Nanobody substitutions against ribosomal protein uL24

The target is large ribosomal subunit protein uL24 from Betaproteobacteria, possibly a single domain of it: MKKIRKGDSVVLLTGRDKGKQGTVTAVLENKLVIEGVNIYKKSVKPNPAAGVTGGMIDKTMPVHISNVAVVDGNGKPSRVGIKLVDGKKQRFLKTTGATLSA

The starting nanobody (VHH), numbered sequentially along its chain: QVQLQESGGGLVQAGGSLRLSCAASGTTSRLYSMGWYRQAPGKEREFVATIFSGGTTAYADSVKGRFTISRDNAKNTVYLQMNSLKPEDTAVYYCAVRLRYTSGGYYGYFYWGQGTQVTVSS

Predicted complex (target, then binder):
């Protein structure tokens, strides 16, 4: 069971985007794509056949999971634990004990 | 700034149900979570449930399985469906929202509603 999943709210712990929060939109092996975080300007070539106009766009790049924490219900960074509830593994926030959805 | 309006509280018999609503208005473009807290007389305010903008939900253990949080993103409204209510659920329920903060802070600013009373009689 992955500790950080698509749909989670997370905060950056390090780097130029330290303290920024966002929603996880994709989970890679050891990296996360986070909406609104780690954005770079990318020059995109026009491609009319694919409907691409070209120019400068914002591109969200993956962030290593070690630099990210899930945000708890009180707005604080939290580590995620795994516990058994009724025979099923469930994620929980270590700061508050709150159970996260799948 | 954000304004919050709770509704749906009231008196209900144990085992019954209530549905709370909270509508957010104002500067809502950066909302990243909406949730519920409660405070019983003489006790500290405690976390109940939250829903994050990406759809992940979180619940306190005391309400897991009985309460369901949901939201209507178009209306910036969060709901708390409370089933199988117990006298120990009696409290003032507060809606709380957090805005995403992109500079100088990481948790966003908290906005609180005025609260709505829920009373569960035995």
């Amino acid at each position: 069971m992955k500790k950080i999943r698509k749909g989670d709210s997370v905060v950056l712990l390090t780097g130029r985007d330290k303290g920024k929060q966002g929603t996880v939109t994709a989970v890679l092996e050891n990296k996360l794509v986070i909406e609104g975080v780690n954005i770079y300007k990318k020059s995109v070539k026009p491609n009319p056949a694919a409907g691409v106009t070209g120019g400068m766009i914002d591109k969200t790049m993956p962030v290593h999971i070690s630099n990210v924490a899930v945000v708890d219900g009180n707005g604080k960074p939290s580590r995620v634990g795994i516990k058994l509830v009724d025979g099923k593994k469930q994620r929980f926030l270590k700061t508050t004990g709150a159970t996260l959805s799948a | 700034q954000v304004q919050l309006q709770e509704s749906g509280g009231g008196l209900v018999q144990a085992g019954g149900s209530l549905r709370l609503s909270c509508a957010a208005s104002g500067t809502t473009s950066r909302l990243y979570s909406m949730g519920w807290y409660r405070q019983a007389p003489g006790k500290e305010r405690e976390f109940v449930a939250t829903i994050f903008s990406g759809g992940t939900t979180a619940y306190a253990d005391s309400v897991k399985g009985r309460f369901t949080i949901s939201r209507d993103n178009a209306k910036n409204t969060v709901y708390l469906q409370m089933n199988s209510l117990k006298p120990e659920d009696t409290a003032v329920y507060y809606c709380a929202v957090r805005l995403r903060y992109t500079s100088g802070g990481y948790y966003g600013y908290f906005y609180w509603g005025q609260g709505t009373q829920v009373t569960v009689s035995s």

All structures here are models, and every effect on binding comes from a computed assessment of the interface, not from an experiment.

Mutant 1. F52L changes a CDR2 phenylalanine that rests against S9 on a strand of the target. The mutant is predicted to bind worse than the starting design, which remains the incumbent, the best design so far. The leucine version cannot be placed on the target with confidence. Leucine is hydrophobic too, so the missing feature may be the broad, flat face of the ring.

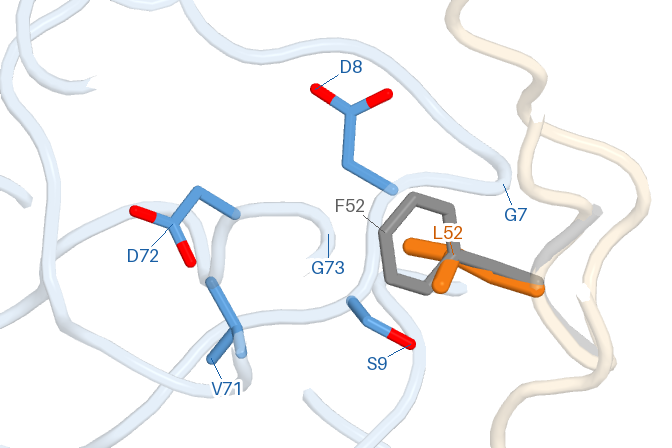
F52L overlaid on the incumbent's pose near target S9, V71 and D72, with the old side chain in gray, the new one in orange and target residues in blue. Here and below, any dashes link polar atoms that lie close in one sampled model; the discussion ignores those that don't recur across predictions.

Mutant 2. F52V puts a small, β-branched side chain in place of the same ring over target S9. This is expected to hurt, and F52 stays. Again no reliable binding pose emerges. Valine has less reach than leucine and probably leaves bare much of the surface that the ring covered.

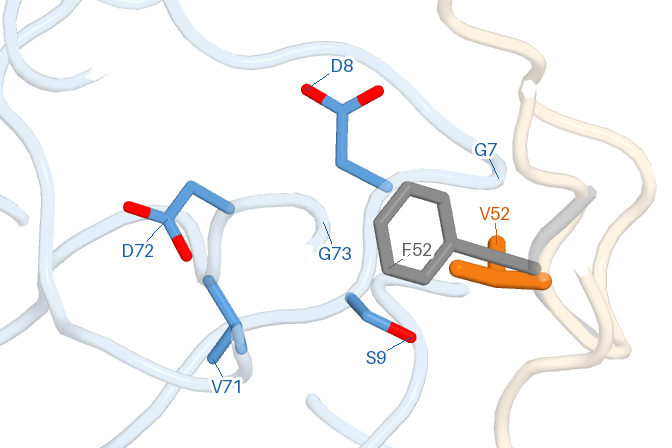
F52V overlaid on the incumbent's pose, with target S9, V71, D72 and G73.

Mutant 3. Y101R replaces a CDR3 tyrosine that only grazes target G19 and Q21. Predicted binding is about the same, so the incumbent stands. The arginine finds no consistent partner. Elsewhere, binder F52 gains contact with target D72, while binder Y37 loses its hydrogen bond to the backbone of target G73. Position 101 seems too peripheral for the added charge to matter.

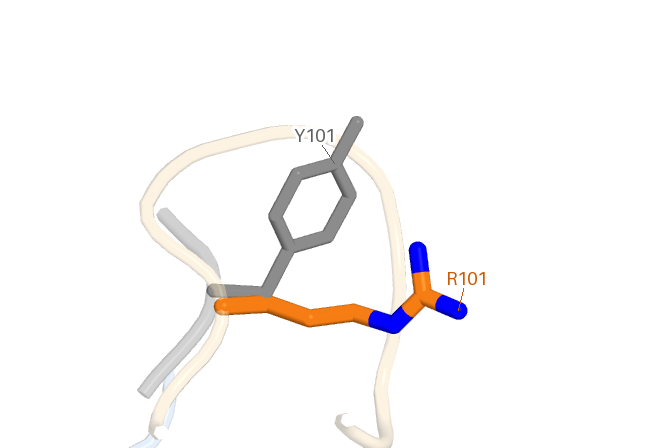
Y101R, with no target residue near enough to be drawn.

Mutant 4. Y59R alters a CDR2 residue whose backbone hydrogen-bonds to the backbone of target T99. The mutant comes out far ahead in the prediction and becomes the incumbent. Arginine keeps the same bond and shows no new salt bridge, so the contacts do not explain the gain. Main-chain pairing can accommodate many side chains, and the tyrosine ring appears unnecessary for it.

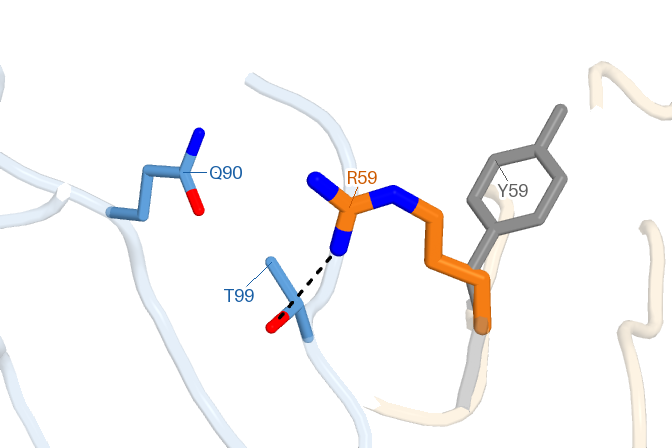
Y59R beside target Q90 and T99.

Mutant 5. Y32N exchanges a CDR1 tyrosine, which in the incumbent lies against target V71, for a short amide. It is expected to help, and N32 is carried forward with R59. The asparagine hydrogen-bonds to target S9. CDR3 contacts shift too: binder R98 now meets target G75 and binder F110 meets target N74, while binder Y106 loses its contact with target V11 and its backbone bond to target Q21. A compact polar group may suit the serine hydroxyl better than a bulky ring does, though the CDR3 changes could also contribute.

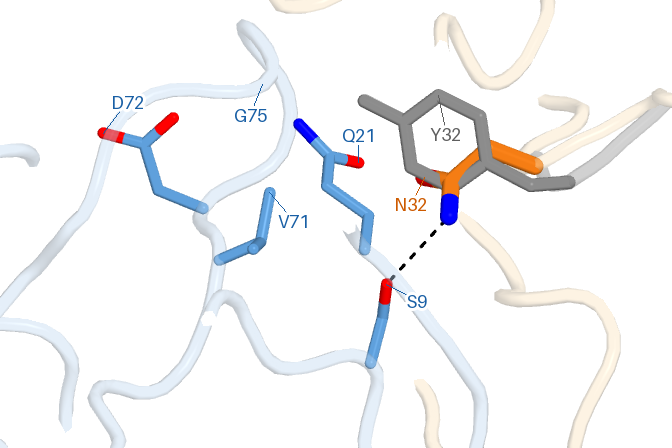
Y32N among target S9, Q21 and V71.

Mutant 6. T56N changes a CDR2 threonine that hydrogen-bonds to the backbone of target G7 and D8, and also bonds to and packs against the D8 side chain. The mutant is predicted to bind far worse and is dropped. It has no dependable pose. Asparagine can form hydrogen bonds, but its polar atoms sit farther from the main chain, so the site probably needs a hydroxyl just where threonine holds it.

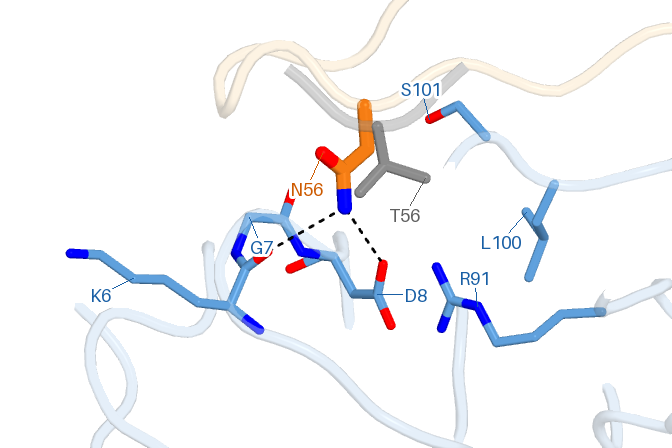
T56N near target K6, G7 and D8.

Mutant 7. Y107N removes a CDR3 ring that leans on target K76. The prediction is essentially unchanged, and the incumbent keeps Y107. The asparagine only skims target N74, G75 and K76. Since losing the packing costs nothing evident, that contact probably contributes little.

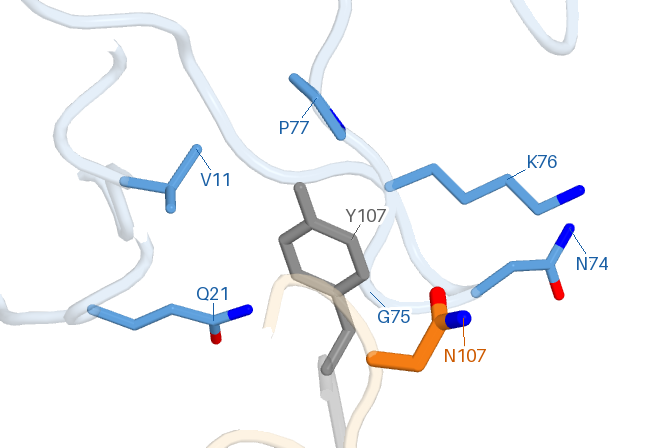
Y107N beside target N74, G75, K76 and P77.

Mutant 8. G54T adds a side chain to a CDR2 glycine that makes only marginal contact with target G7 and T23. The mutant comes out far behind in the prediction, and the glycine stays. The model no longer settles on a pose. Glycine can adopt backbone angles that other residues resist, and it fits where there is little room. Either property could matter here, close to binder S53, which hydrogen-bonds to target T23.

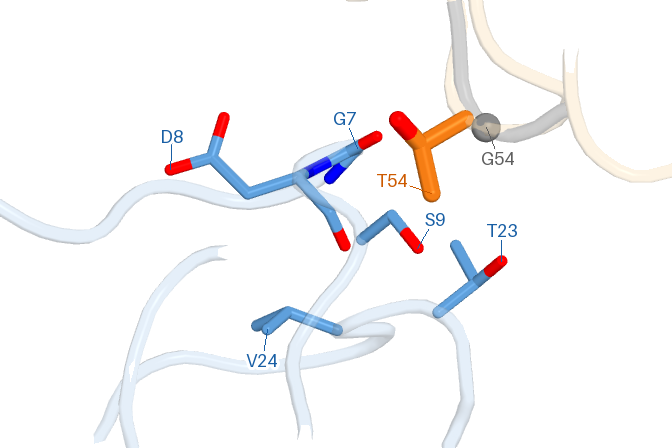
G54T overlaid on the incumbent's pose, near target G7, D8 and T23.

Mutant 9. G55L changes the next glycine in CDR2, which brushes target G7 and S101. This is expected neither to help nor to hurt, and it is not adopted. Leucine makes the same faint contacts. Its side chain presumably points into solvent, so adjacent glycines in one loop need not be equally constrained.

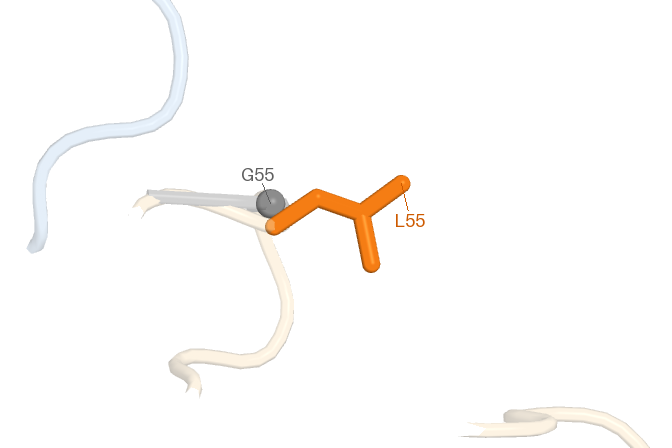
G55L, with no target residue within drawing distance.

Mutant 10. A58P replaces a CDR2 alanine in light contact with target L93, A98, T99 and L100. The substitution is expected to hurt badly and is discarded. No trustworthy pose is found. Position 58 lies between binder T57 and R59, whose backbones pair with target S101 and T99. Proline lacks an amide hydrogen and restricts the main chain, so it probably distorts this strand-like stretch.

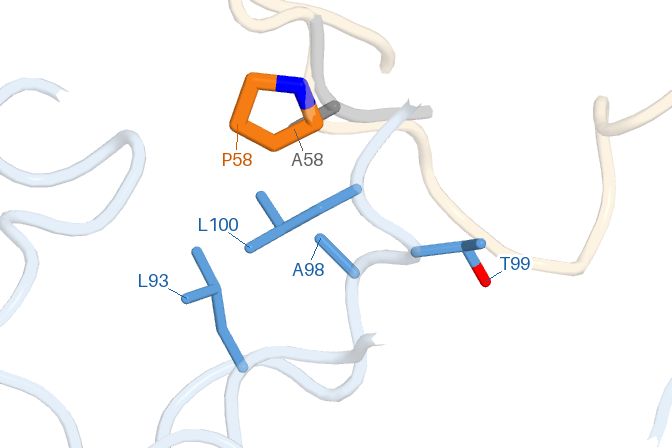
A58P facing target L93, A98, T99 and L100.

Mutant 11. Y106N shortens a CDR3 tyrosine that by now only just reaches target Q21. The mutant comes out level with the incumbent in the prediction, so Y106 remains. The asparagine has no lasting contact, although the backbone of binder Y107 gains a hydrogen bond to target Q21. This part of CDR3 appears able to trade minor contacts with little consequence.

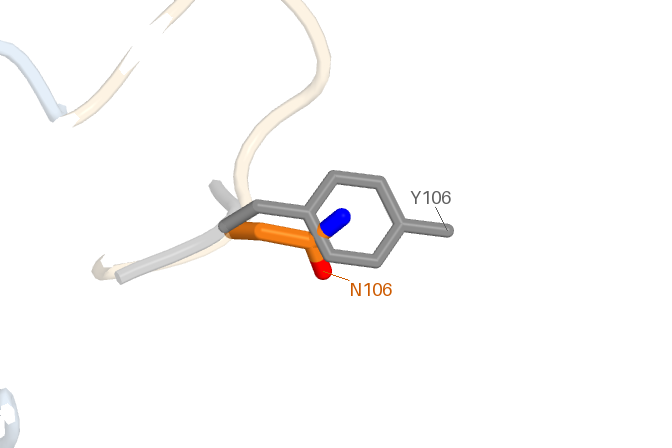
Y106N, with no target residue close enough to appear.

Mutant 12. G54A adds just a methyl group to the CDR2 glycine at the edge of target G7 and T23. The mutant is predicted to bind much worse, and the incumbent is retained. Its placement on the target is uncertain. Because even the smallest addition has this effect, threonine's branching and hydroxyl are unlikely to have been the main problem in mutant 8.

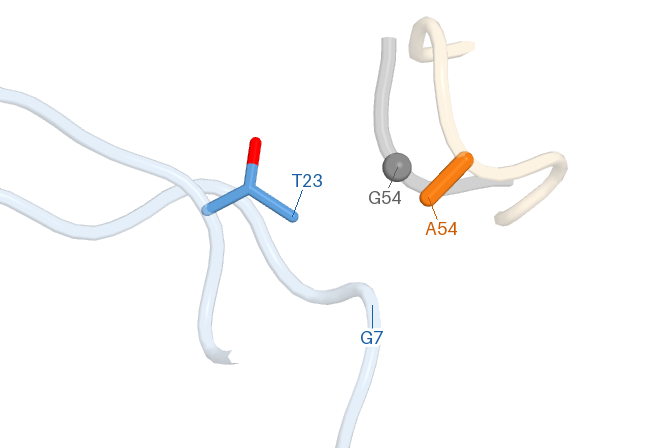
G54A near target G7 and T23.

Mutant 13. N32Y+T56V restores the CDR1 tyrosine and swaps the CDR2 threonine's hydroxyl for a methyl group. In the incumbent, binder N32 hydrogen-bonds to target S9, and binder T56 to target G7 and D8. The pair comes out far behind in the prediction, and neither substitution is kept. Y32 packs against target S9, Q21 and V71, while V56 touches target G7 and L100 with none of threonine's hydrogen bonds. Losing those bonds probably matters, as mutant 6 also suggests, but N32Y undoes an earlier gain, so the whole drop cannot be assigned to valine.

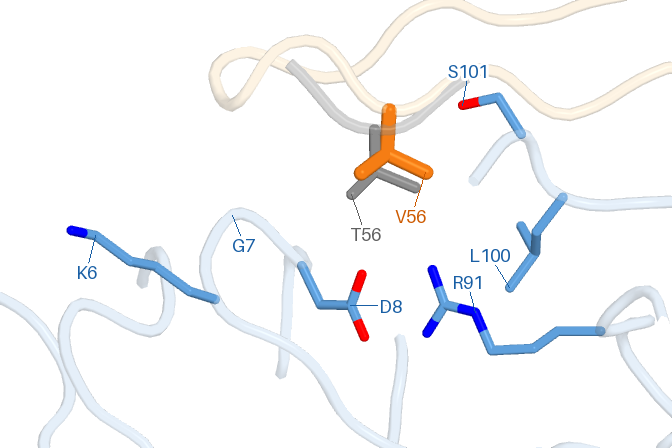
The T56V substitution among target G7, D8 and L100.

Mutant 14. G54S offers a small polar side chain where the CDR2 glycine passes target G7 and T23. It is expected to hurt severely, and G54 is retained. The complex cannot be modelled with confidence. An available hydroxyl does not appear to make up for the room or backbone freedom that glycine provides.

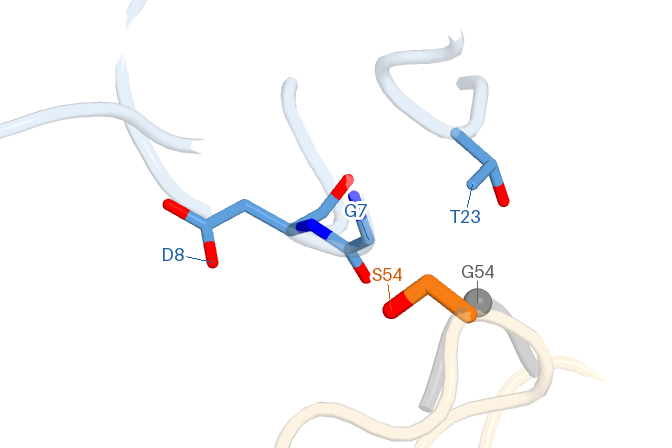
G54S overlaid on the incumbent's pose, with target G7, D8 and T23.

Mutant 15. F52I replaces the CDR2 ring, which in the current incumbent spans target S9, D72 and G73. This mutant is predicted to bind far worse and is set aside. Like the leucine and valine versions, it has no convincing pose. Hydrophobicity alone seems insufficient: a flat ring can probably lie across this shallow patch in a way that branched aliphatic groups cannot.

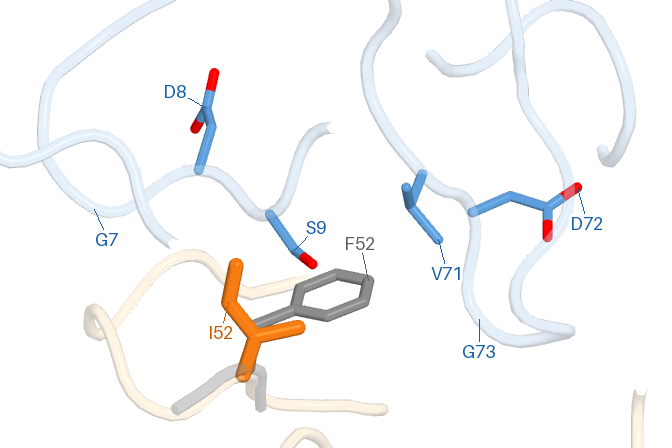
F52I overlaid on the incumbent's pose, with target S9, D72 and G73.

Mutant 16. G54K+R98F changes both the CDR2 glycine near target G7 and T23 and a CDR3 arginine that lies along target N74 and G75. Together they are expected to hurt greatly, and both are dropped. No reliable pose remains to inspect. The earlier results at position 54 suggest that the lysine could be enough to cause this, leaving the effect of R98F unknown.

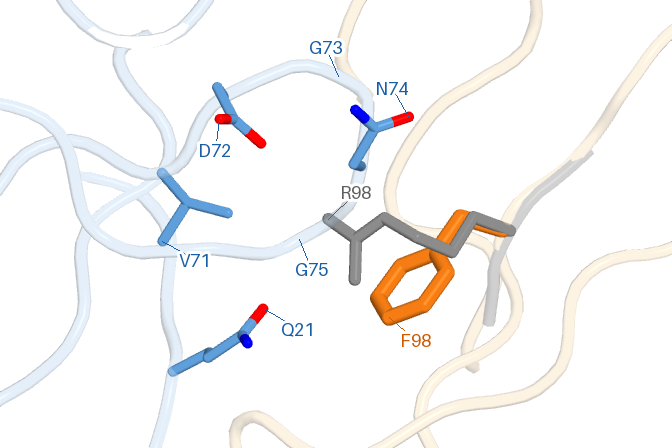
The R98F substitution overlaid on the incumbent's pose, near target G73, N74 and G75.

Mutant 17. R59T+Y107F shortens the CDR2 residue that pairs with the backbone of target T99 and packs against that residue, and removes the hydroxyl from the CDR3 tyrosine resting on target K76. The mutant is predicted to bind better and becomes the incumbent, with N32 retained. T59 keeps the backbone bond, while F107 only grazes target Q21 and G75. In the framework, binder Y37 gains a hydrogen bond to the backbone of target G73, and binder F47 packs against that glycine. Binder K64 also comes close to target K83, a potentially repulsive pairing. Threonine favors extended backbones and the framework may sit more snugly, but neither substitution was tried alone, so the credit belongs to the pair.

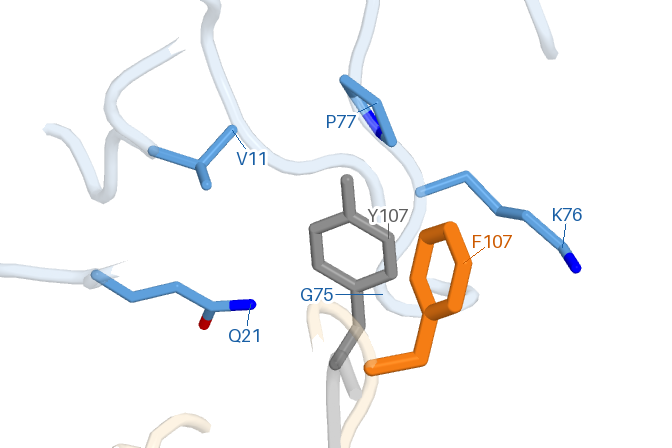
The Y107F substitution near target Q21, G75 and K76.

Mutant 18. T57I alters a CDR2 residue that hydrogen-bonds through its backbone to target S101. Predicted binding hardly moves, and T57 stays. Isoleucine preserves the same bonds. Both residues are β-branched and suit an extended chain, so the main chain probably matters more here than the hydroxyl.

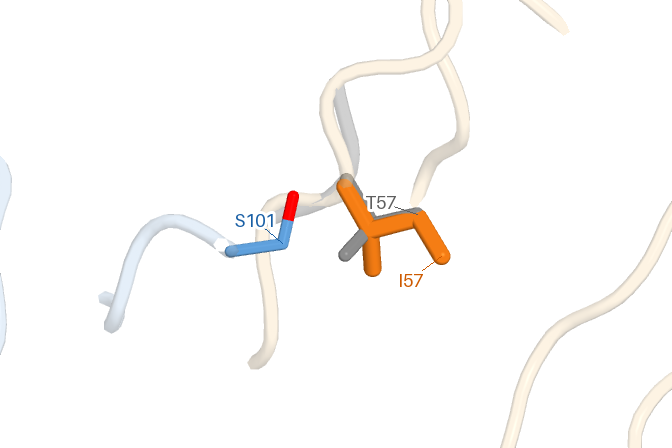
T57I beside target S101.

Mutant 19. G54N places asparagine at the CDR2 glycine bordering target G7 and T23. It comes out far behind in the prediction, leaving the incumbent unchanged. Once more the pose is unresolved. Asparagine often substitutes for glycine in tight turns, so this result hints that space matters as well as backbone angle, although the models cannot separate the two.

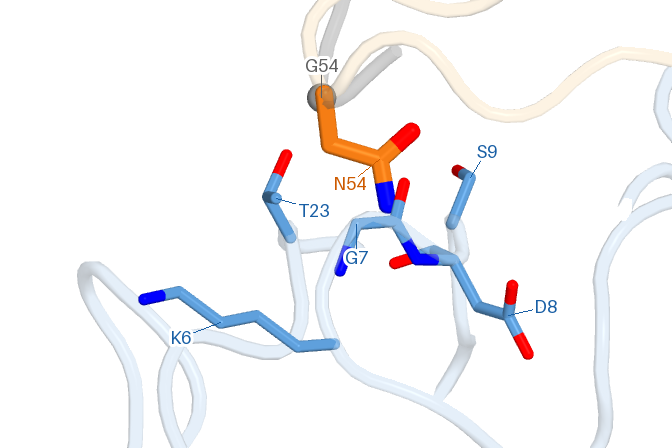
G54N overlaid on the incumbent's pose, near target G7, D8 and T23.

The best design overall is mutant 17, which differs from the start by Y32N+Y59T+Y107F. It is predicted to bind far better than the starting nanobody, with moderate confidence in the modelled interface.

Its sequence: QVQLQESGGGLVQAGGSLRLSCAASGTTSRLNSMGWYRQAPGKEREFVATIFSGGTTATADSVKGRFTISRDNAKNTVYLQMNSLKPEDTAVYYCAVRLRYTSGGYFGYFYWGQGTQVTVSS

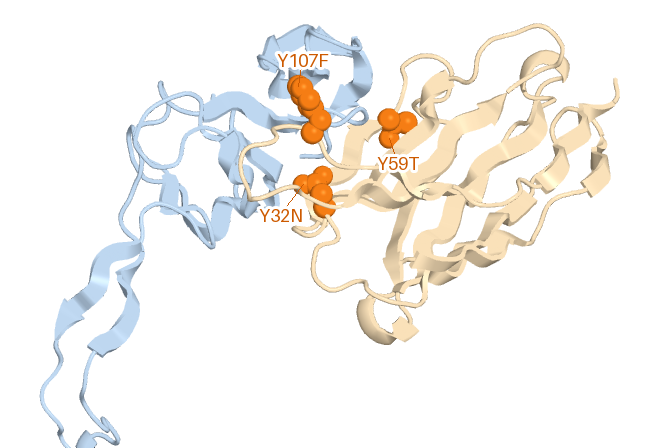
The whole final complex, with the target in pale blue, the binder in pale orange and side chains that differ from the start as orange spheres.

Against this target, the predictions favor an interface carried mainly by CDR2. Binder F52 supplies an aromatic face over target S9, V71 and D72. Binder S53 hydrogen-bonds to target T23, position 54 needs glycine, and T56 presents a hydroxyl to target G7 and D8. Binder positions 57 and 59 pair through their backbones with target S101 and T99. Threonine and isoleucine both serve at 57, while 59 fares better with arginine than with tyrosine, and has threonine, introduced alongside F107, in the best design.

Around that core, the predictions favor a small polar residue at binder position 32, where asparagine bonds to target S9 and Q21. The framework contributes Y37 and F47 at target G73, a salt bridge from D61 to target K83, and hydrogen bonds from K64 to target Q90 and T99, though none of these binder residues was varied. Binder positions 55, 101, 106 and 107 tolerate the substitutions tried. The changes to avoid, according to the models, are an aliphatic residue at 52, any side chain at 54, loss of the hydroxyl at 56 and proline at 58.